# Designing a nanobody against a DUF1850 domain-containing protein

Target, from Pseudomonadota: MRIGKADRIRLLLVGSLWVGLLTGCAGSNQGPAAPSPWQLEIRRADQTLVAMVVLPPDGAWCMGWNHSVAGFPVRDCYGVADGVLRLESSHQPDFAAGLGHIEGRGRMESDGEGGYRILDINEPVPGNAYWLRVGASTVNHRILVETGDVSLSALAAGERVEVRLLGPLN

Starting nanobody, numbered sequentially: QVQLVESGGGLVQAGGSLRLSCAASGSTFGIYLMGWYRQAPGKQRDFLAVITYGGGTNYADSVKGRFTISRDNAKNTAYLQMNSLKVEDTAVYYCAAIEMGSYDFDYWGQGTQVTVSS

Here is the predicted structure of the unmutated complex.
Amino acid sequence: MRIGKADRIRLLLVGSLWVGLLTGCAGSNQGPAAPSPWQLEIRRADQTLVAMVVLPPDGAWCMGWNHSVAGFPVRDCYGVADGVLRLESSHQPDFAAGLGHIEGRGRMESDGEGGYRILDINEPVPGNAYWLRVGASTVNHRILVETGDVSLSALAAGERVEVRLLGPLN
Amino acid sequence: QVQLVESGGGLVQAGGSLRLSCAASGSTFGIYLMGWYRQAPGKQRDFLAVITYGGGTNYADSVKGRFTISRDNAKNTAYLQMNSLKVEDTAVYYCAAIEMGSYDFDYWGQGTQVTVSS
């Protein structure tokens, strides 16, 4: 079971300190730095930069937030394939409004705790970008990557921001 | 800041067909899901169909096989093709939309009347 692509990369880890040490030991390479990484650029409508988040080589990251009504910790996880940002999985509560049971969109399984996971969605994000209405601190929209969390609600609560994938070279 | 406007409602005989449109305007770049609901007098609003930006769909059992949702992303417009209409389909039909990162229907249209006569 996966809780996010960043967590997937750290399967051999036994805690935060060990994660850092193992990553550091693996990072004691003698070769050149990895090719230009994918990044997320988050800007307001007036183009003011809110955050720049470096992604791993596969472009893995999740948007996490607490659903405004249900309080459930929703997690939408993304990756990059052939230069295209794709929604790959979602973890969300059991909805009655037709949201959780979309035929032809991935594979659904129960989480055993009142929610479900939709795996293998592989739905492209047009233009490699989308607008987000950033929630208050209780919603806490946050970008989850292996290098740590970035709370958009701490930076830009109540604002609209564009979340955009930038390629390895610019 | 998103506005939804339904059109295409009207009077139709049972067994007939009708196509509804829902045009989104304003800051539409974040719209992920568009959906159709209906409400008959004295009843609760019922789910009919939703479609994602990528074309994934879901339907209420009561309309599967008769109704088809589609969308034109370039026009930010969703459609509901309604075939084999029954008197029981008489209702006000509402369009709704969900932005990325929400999973709440925050935007609703004003509705369009569909009346199916026997």

All complexes here are computer models, and every binding outcome is a prediction drawn from them rather than a measurement.

## CDR2 and neighboring positions

Binder Leu33 rests on target Leu99, and binder Tyr53 on target Pro126. What does p.Leu33Met/p.Tyr53Gly do?

Result: The predicted effect is negative. Met33 finds no stable partner and Gly53 hardly reaches the proline, so lost hydrophobic packing is the likely cost.

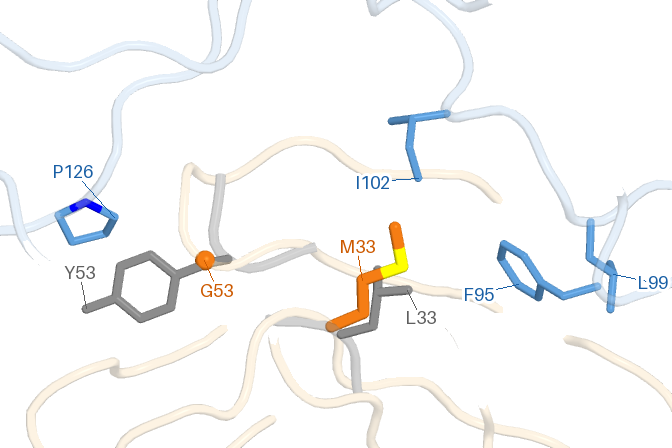
Changes p.Leu33Met/p.Tyr53Gly near target Leu99 and Pro126, with old side chains gray, new ones orange and target residues blue. Each close-up shows one of several predicted models, with close polar atoms joined by dashes; the description keeps to bonds found in a majority of the models.

Binder Gly54 grazes target Glu123, while binder Asp106 forms a salt bridge with target Arg133. How does p.Gly54Asn/p.Asp106Tyr fare?

Result: The predicted effect is strongly negative. Asn54 hydrogen-bonds to the backbone of target Pro124, but uncharged Tyr106 forfeits the salt bridge, which may matter more.

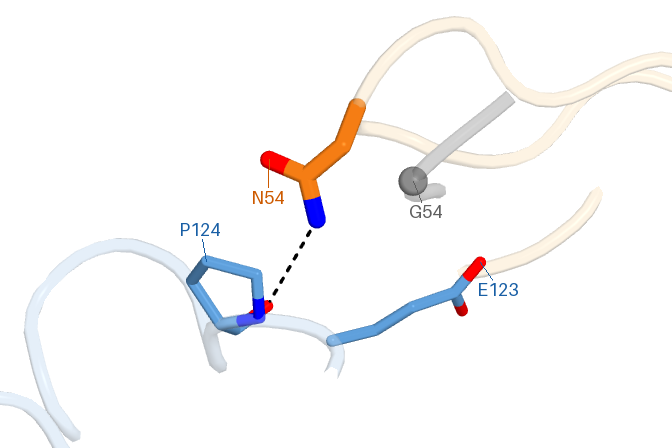
Change p.Gly54Asn beside target Glu123 and Pro124.

Binder Val50 skims target Gly98, and binder Thr57 pairs backbone to backbone with target Glu103. What follows from p.Val50Leu/p.Thr57Met?

Result: The predicted effect is neutral, so the parent stays. Leu50 meets target Gly98, Leu99 and Ile102 without evident benefit. Met57 keeps the backbone bond, which needs no particular side chain.

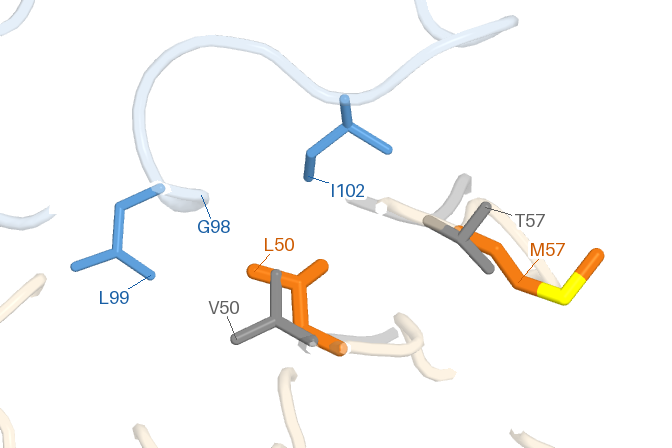
Changes p.Val50Leu/p.Thr57Met near target Gly98, Leu99 and Ile102.

## Along CDR3

Binder Ser102 lightly touches target Trp65, His67 and Arg133; binder Tyr107 grazes target Arg133 and Arg160. What about p.Ser102Thr/p.Tyr107Phe?

Result: This variant becomes the parent, as its predicted effect is positive. The Thr102 backbone hydrogen-bonds to target His67, while Phe107 stays peripheral. Branched threonine may steady the loop, though either change could be responsible.

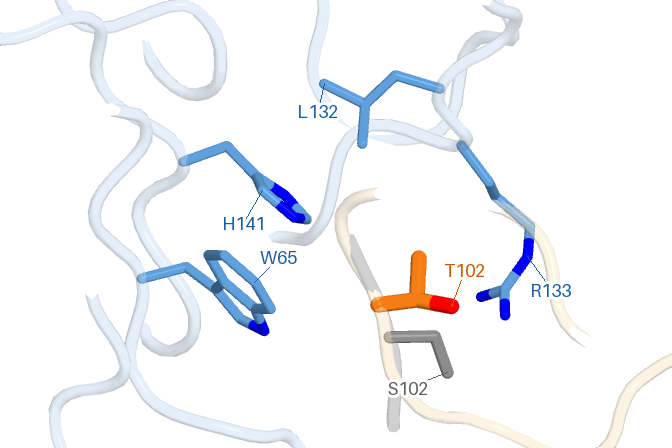
Change p.Ser102Thr near target Trp65, Arg133 and His141.

The backbone of binder Gly101 hydrogen-bonds to target His141. Binder Tyr103 lies against target Trp65, Val74, Asp76 and Phe95, hydrogen-bonding to His67, Asp76 and Arg105. How does p.Gly101Met/p.Tyr103Leu compare?

Result: The predicted effect is strongly negative, and no reliable binding arrangement emerges. Leucine lacks tyrosine's ring and hydroxyl, and methionine may crowd the loop.

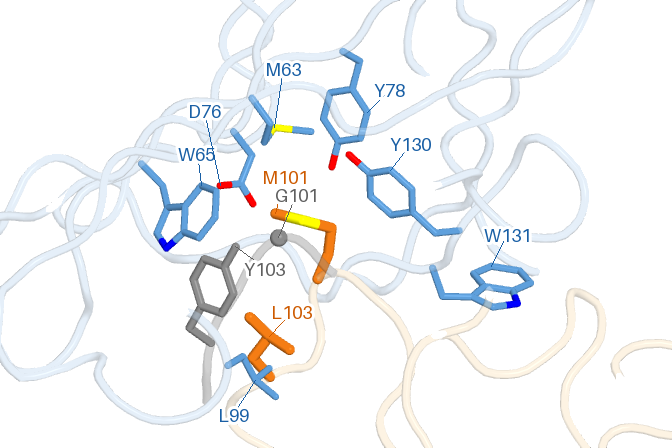
Changes p.Gly101Met/p.Tyr103Leu near target Trp65, Asp76 and Tyr78.

## The CDR2 turn and CDR3

Binder Gly54 sits by target Glu123, and binder Gly56 brushes both it and target Ile102 through Arg105. What happens with p.Gly54Pro/p.Gly56Ala?

Result: A negative effect is predicted. Pro54 presses on target Glu123, Ala56 adds little, and binder Phe29 and Tyr32 lose some packing. The turn may need glycine's backbone freedom.

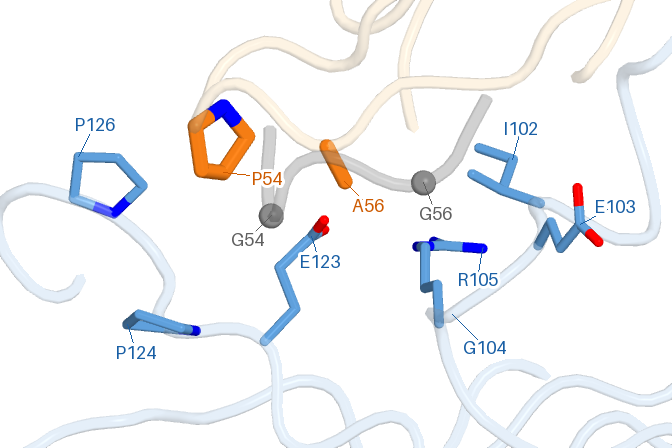
Changes p.Gly54Pro/p.Gly56Ala near target Ile102, Arg105 and Glu123.

Binder Tyr53 covers target Pro124 and Pro126, while binder Tyr103 occupies the pocket around target Trp65 and Asp76. What comes of p.Tyr53Leu/p.Tyr103Arg?

Result: The predicted effect is strongly negative, with no dependable model of the complex. Removing both aromatic rings plausibly weakens separate anchors at once.

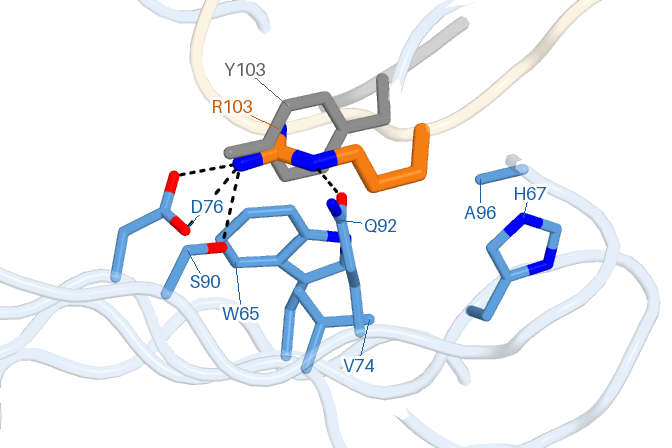
Change p.Tyr103Arg among target Trp65, Val74 and Asp76.

Binder Asn58 hydrogen-bonds to the backbone of target Gly98 and His101, and binder Phe107 just reaches target Arg160. How does p.Asn58Lys/p.Phe107Tyr perform?

Result: A large negative effect is predicted. Tyr107 hydrogen-bonds to target Arg160, but Lys58 only leans on target Gly98 and Ile102. The starting design also has Tyr107, so losing asparagine's bonds is the likelier cause.

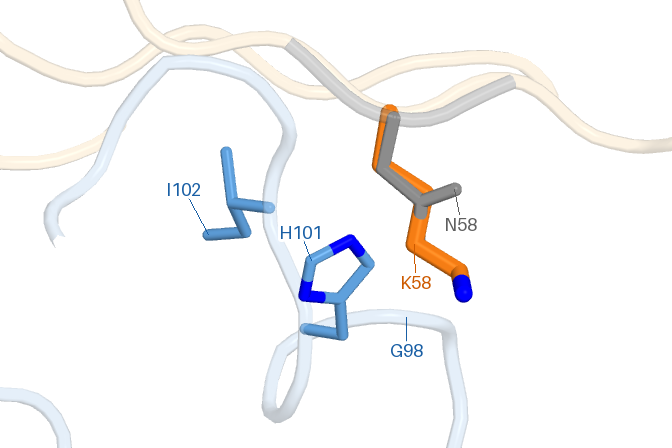
Change p.Asn58Lys beside target Gly98, His101 and Ile102.

Binder Gly56 borders target Ile102 through Arg105, and binder Phe105 rests on target Leu99. What does p.Gly56Lys/p.Phe105Tyr bring?

Result: The predicted effect is strongly negative. Lys56 meets target Gly104 and Arg105, and Tyr105 shifts to target Ala97. Binder Thr57 and Asn58 lose their hydrogen bonds to the target backbone, suggesting that CDR2 is displaced.

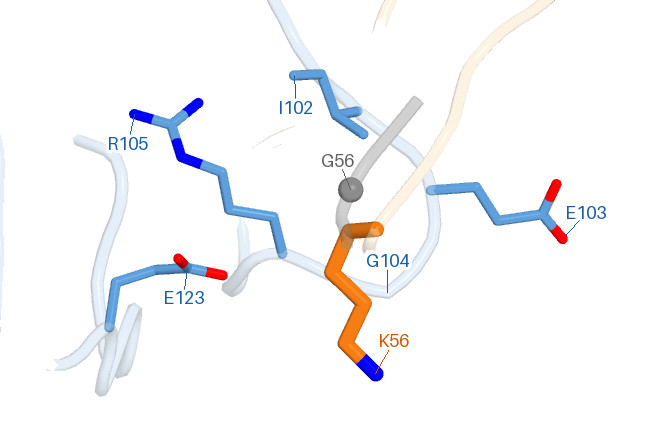
Change p.Gly56Lys near target Glu103, Gly104 and Arg105.

## CDR1 and the adjoining loops

Binder Phe29 spreads over target Ala129, Tyr130, Trp131 and Glu162, while binder Leu33 meets target Leu99. What is the effect of p.Phe29Thr/p.Leu33Ile?

Result: The predicted effect is positive, making this the new parent. Thr29 makes only glancing contact, Ile33 keeps target Leu99, and binder Val50 now reaches target Ile102. These contacts do not readily explain the gain.

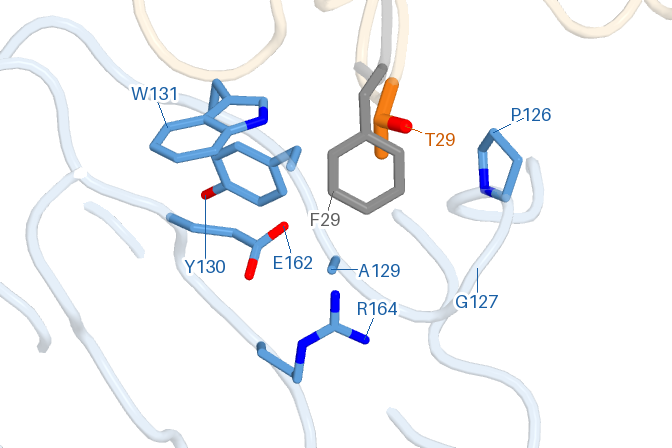
Change p.Phe29Thr near target Ala129, Tyr130 and Trp131.

Binder Ser27 skims target Trp131 and Arg160. Binder Thr52 contacts target Ile102 and Arg105 and hydrogen-bonds to Glu123. Where does p.Ser27Asp/p.Thr52Ser lead?

Result: With a neutral predicted effect, the parent stands. Asp27 settles against target Trp131, while Ser52 loses its packing but keeps the hydrogen bond, perhaps the more important contact.

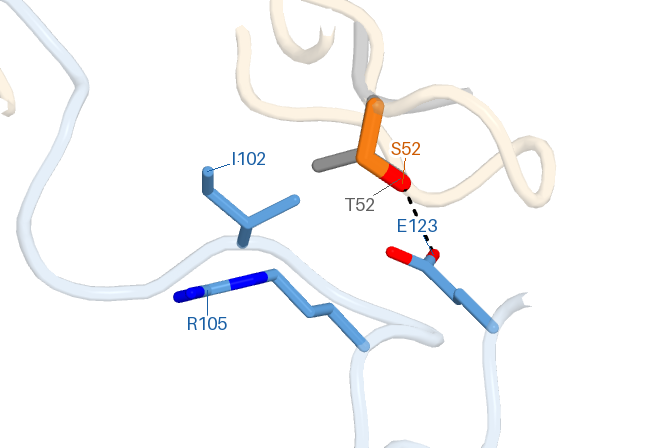
Change p.Thr52Ser near target Ile102, Arg105 and Glu123.

Binder Glu99 forms a salt bridge with target Arg160, and binder Tyr103 reaches target Trp65, Phe95 and Asp76, among others. How does p.Glu99Leu/p.Tyr103Thr fare?

Result: The predicted effect is strongly negative. Leu99 cannot pair with arginine. Short Thr103 touches target Trp65, Val74 and Gln92 but loses the pocket's hydrogen bonds. Both losses probably count.

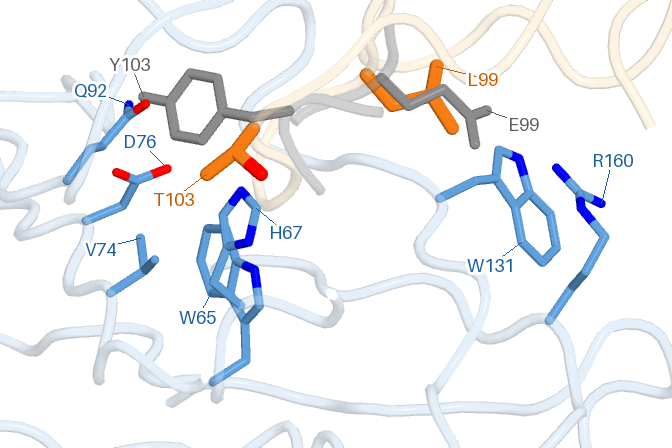
Changes p.Glu99Leu/p.Tyr103Thr near target Trp65, Asp76 and Arg160.

Binder Tyr32 contacts target Leu87 and hydrogen-bonds to Arg105 and Glu123; binder Met100 lies against target Tyr78, Leu87 and Tyr130. What follows from p.Tyr32Trp/p.Met100Pro?

Result: Here the predicted effect is negative. Trp32 loses the hydrogen bond to target Arg105, and Pro100 retains only target Tyr130, probably being too short to fill the space.

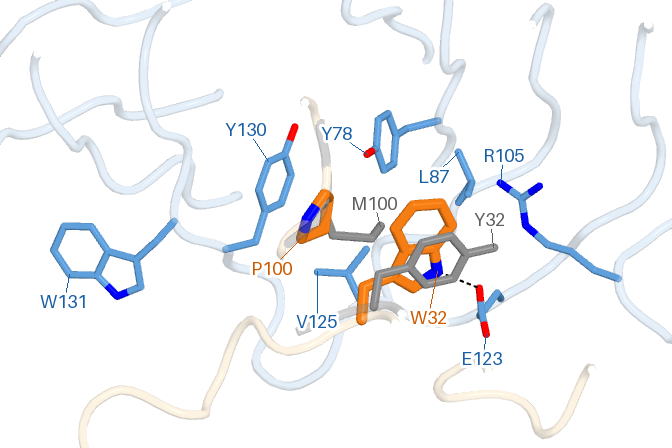
Changes p.Tyr32Trp/p.Met100Pro near target Tyr78, Arg105 and Tyr130.

Binder Val50 rests on target Ile102, and binder Gly56 skirts the same loop. What does p.Val50Pro/p.Gly56Ala do?

Result: The predicted effect is negative. Pro50 keeps its contact and Ala56 meets target Arg105, but binder Asn58 loses its bond to target Gly98. Proline may distort the strand, or alanine the turn.

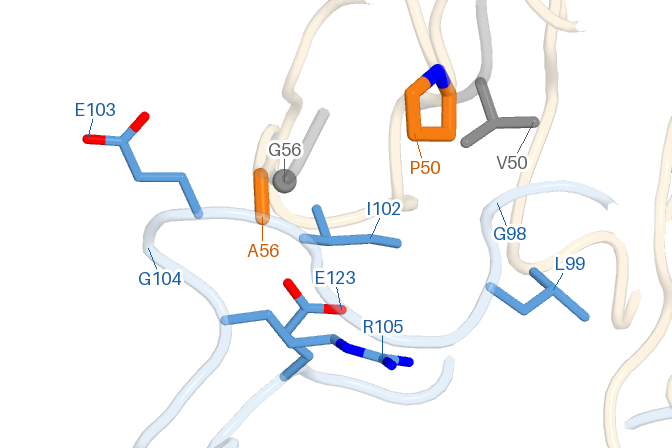
Changes p.Val50Pro/p.Gly56Ala near target Gly98, Ile102 and Arg105.

Binder Ser27 lightly contacts target Trp131 and Arg160, while binder Met100 sits among target Tyr78, Leu87 and Tyr130. How does p.Ser27Thr/p.Met100His compare?

Result: A positive effect is predicted, and this variant takes over as parent. Thr27 lies against target Trp131. His100 hydrogen-bonds to target Tyr78 and contacts Leu87, Val125 and Tyr130. A polar ring seems to suit this tyrosine-lined site, although the changes are not tested separately.

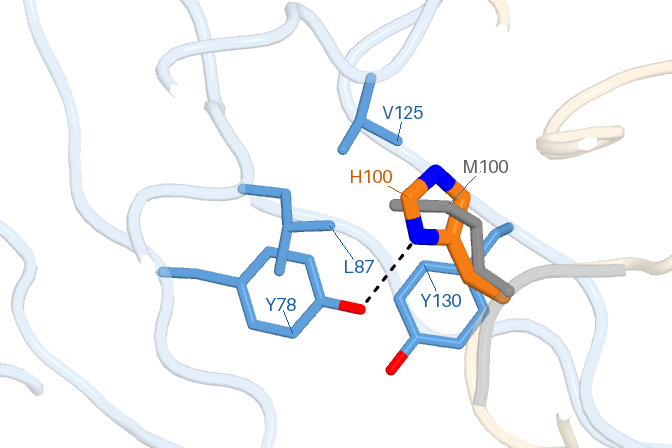
Change p.Met100His among target Tyr78, Leu87, Val125 and Tyr130.

## CDR2 and CDR3 hydrogen bonds

The backbone of binder Gly54 hydrogen-bonds to target Glu123, and binder Tyr103 bonds to target His67, Asp76 and Ser90 within its pocket. What about p.Gly54Glu/p.Tyr103Arg?

Result: The predicted effect is strongly negative. Arg103 forms a salt bridge with target Asp76 but loses Val74 and Phe95 and approaches the positive Arg105. Glu54 lies against target Glu123, so like charges may repel at both sites.

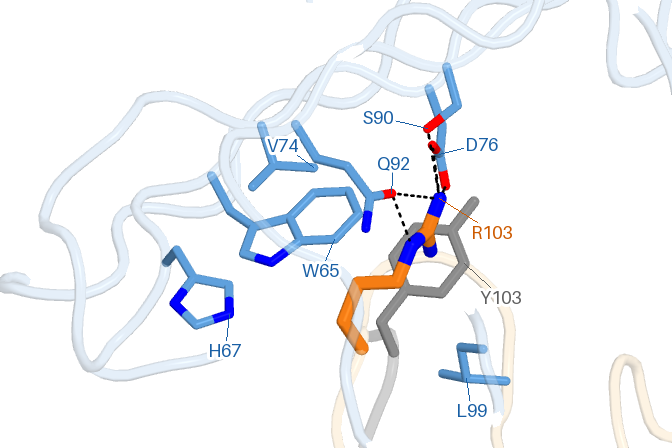
Change p.Tyr103Arg near target Trp65, Asp76, Ser90 and Gln92.

Binder Tyr53 covers target Pro124 and Pro126. Binder Asn58 bonds to the backbone of target Gly98 and His101 and nestles against His101 and Ile102. What happens with p.Tyr53Phe/p.Asn58Gln?

Result: Strongly negative is the predicted effect. Phe53 keeps both prolines, and Gln58 keeps the bonds but loses its packing. Binder Ile33 and Tyr37 lose their contacts with target Leu99 and Ala97, suggesting that the longer glutamine pushes this loop away.

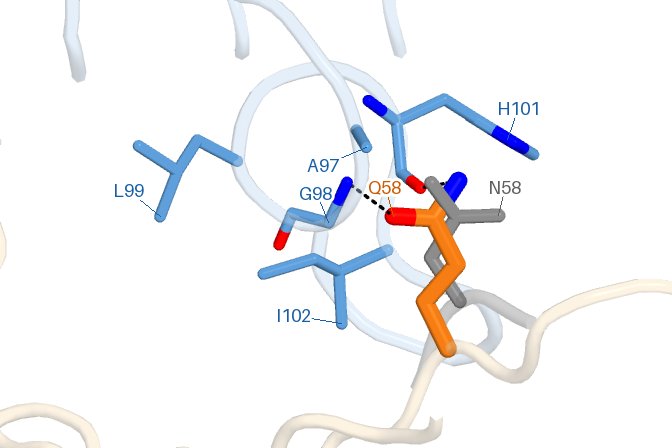
Change p.Asn58Gln beside target Gly98, His101 and Ile102.

## What the target favors

The best design carries p.Ser27Thr/p.Phe29Thr/p.Leu33Ile/p.Met100His/p.Ser102Thr/p.Tyr107Phe, and its predicted effect over the start is strongly positive, with a confidently modeled interface.

Its sequence: QVQLVESGGGLVQAGGSLRLSCAASGTTTGIYIMGWYRQAPGKQRDFLAVITYGGGTNYADSVKGRFTISRDNAKNTAYLQMNSLKVEDTAVYYCAAIEHGTYDFDFWGQGTQVTVSS

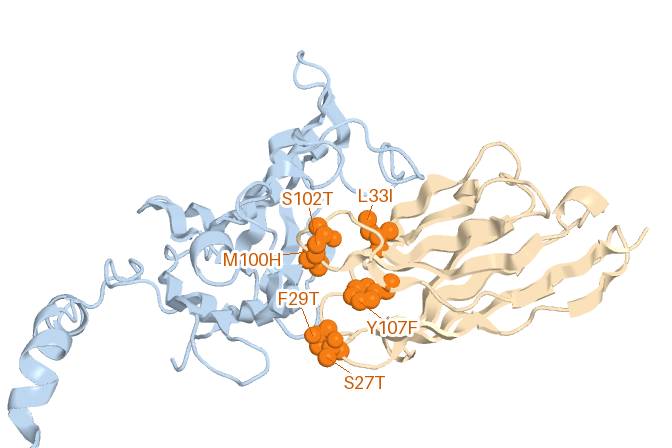
The whole final complex, with the target pale blue, the binder pale orange and side chains differing from the start as orange spheres.

Because changes come in pairs, single-position preferences are inferences. In CDR3, the predictions favor Tyr103, whose ring fits against target Trp65, Val74 and Phe95 while its hydroxyl reaches Asp76. They also favor acidic residues at binder 99 and 106, facing target Arg160 and Arg133, histidine at 100 beside target Tyr78, and Gly101 followed by Thr102.

Elsewhere on the binder, they favor Asn58 against the target backbone, Tyr53 over the target prolines, a small hydroxyl side chain at 52 for target Glu123, and hydrophobic Ile33 and Phe105 on target Leu99. Binder positions 27, 29 and 57 appear tolerant.

The predictions argue against replacing binder Tyr103, lengthening Asn58, removing the salt bridges, adding side chains at Gly54 or Gly56, and introducing prolines at 50, 54 or 100.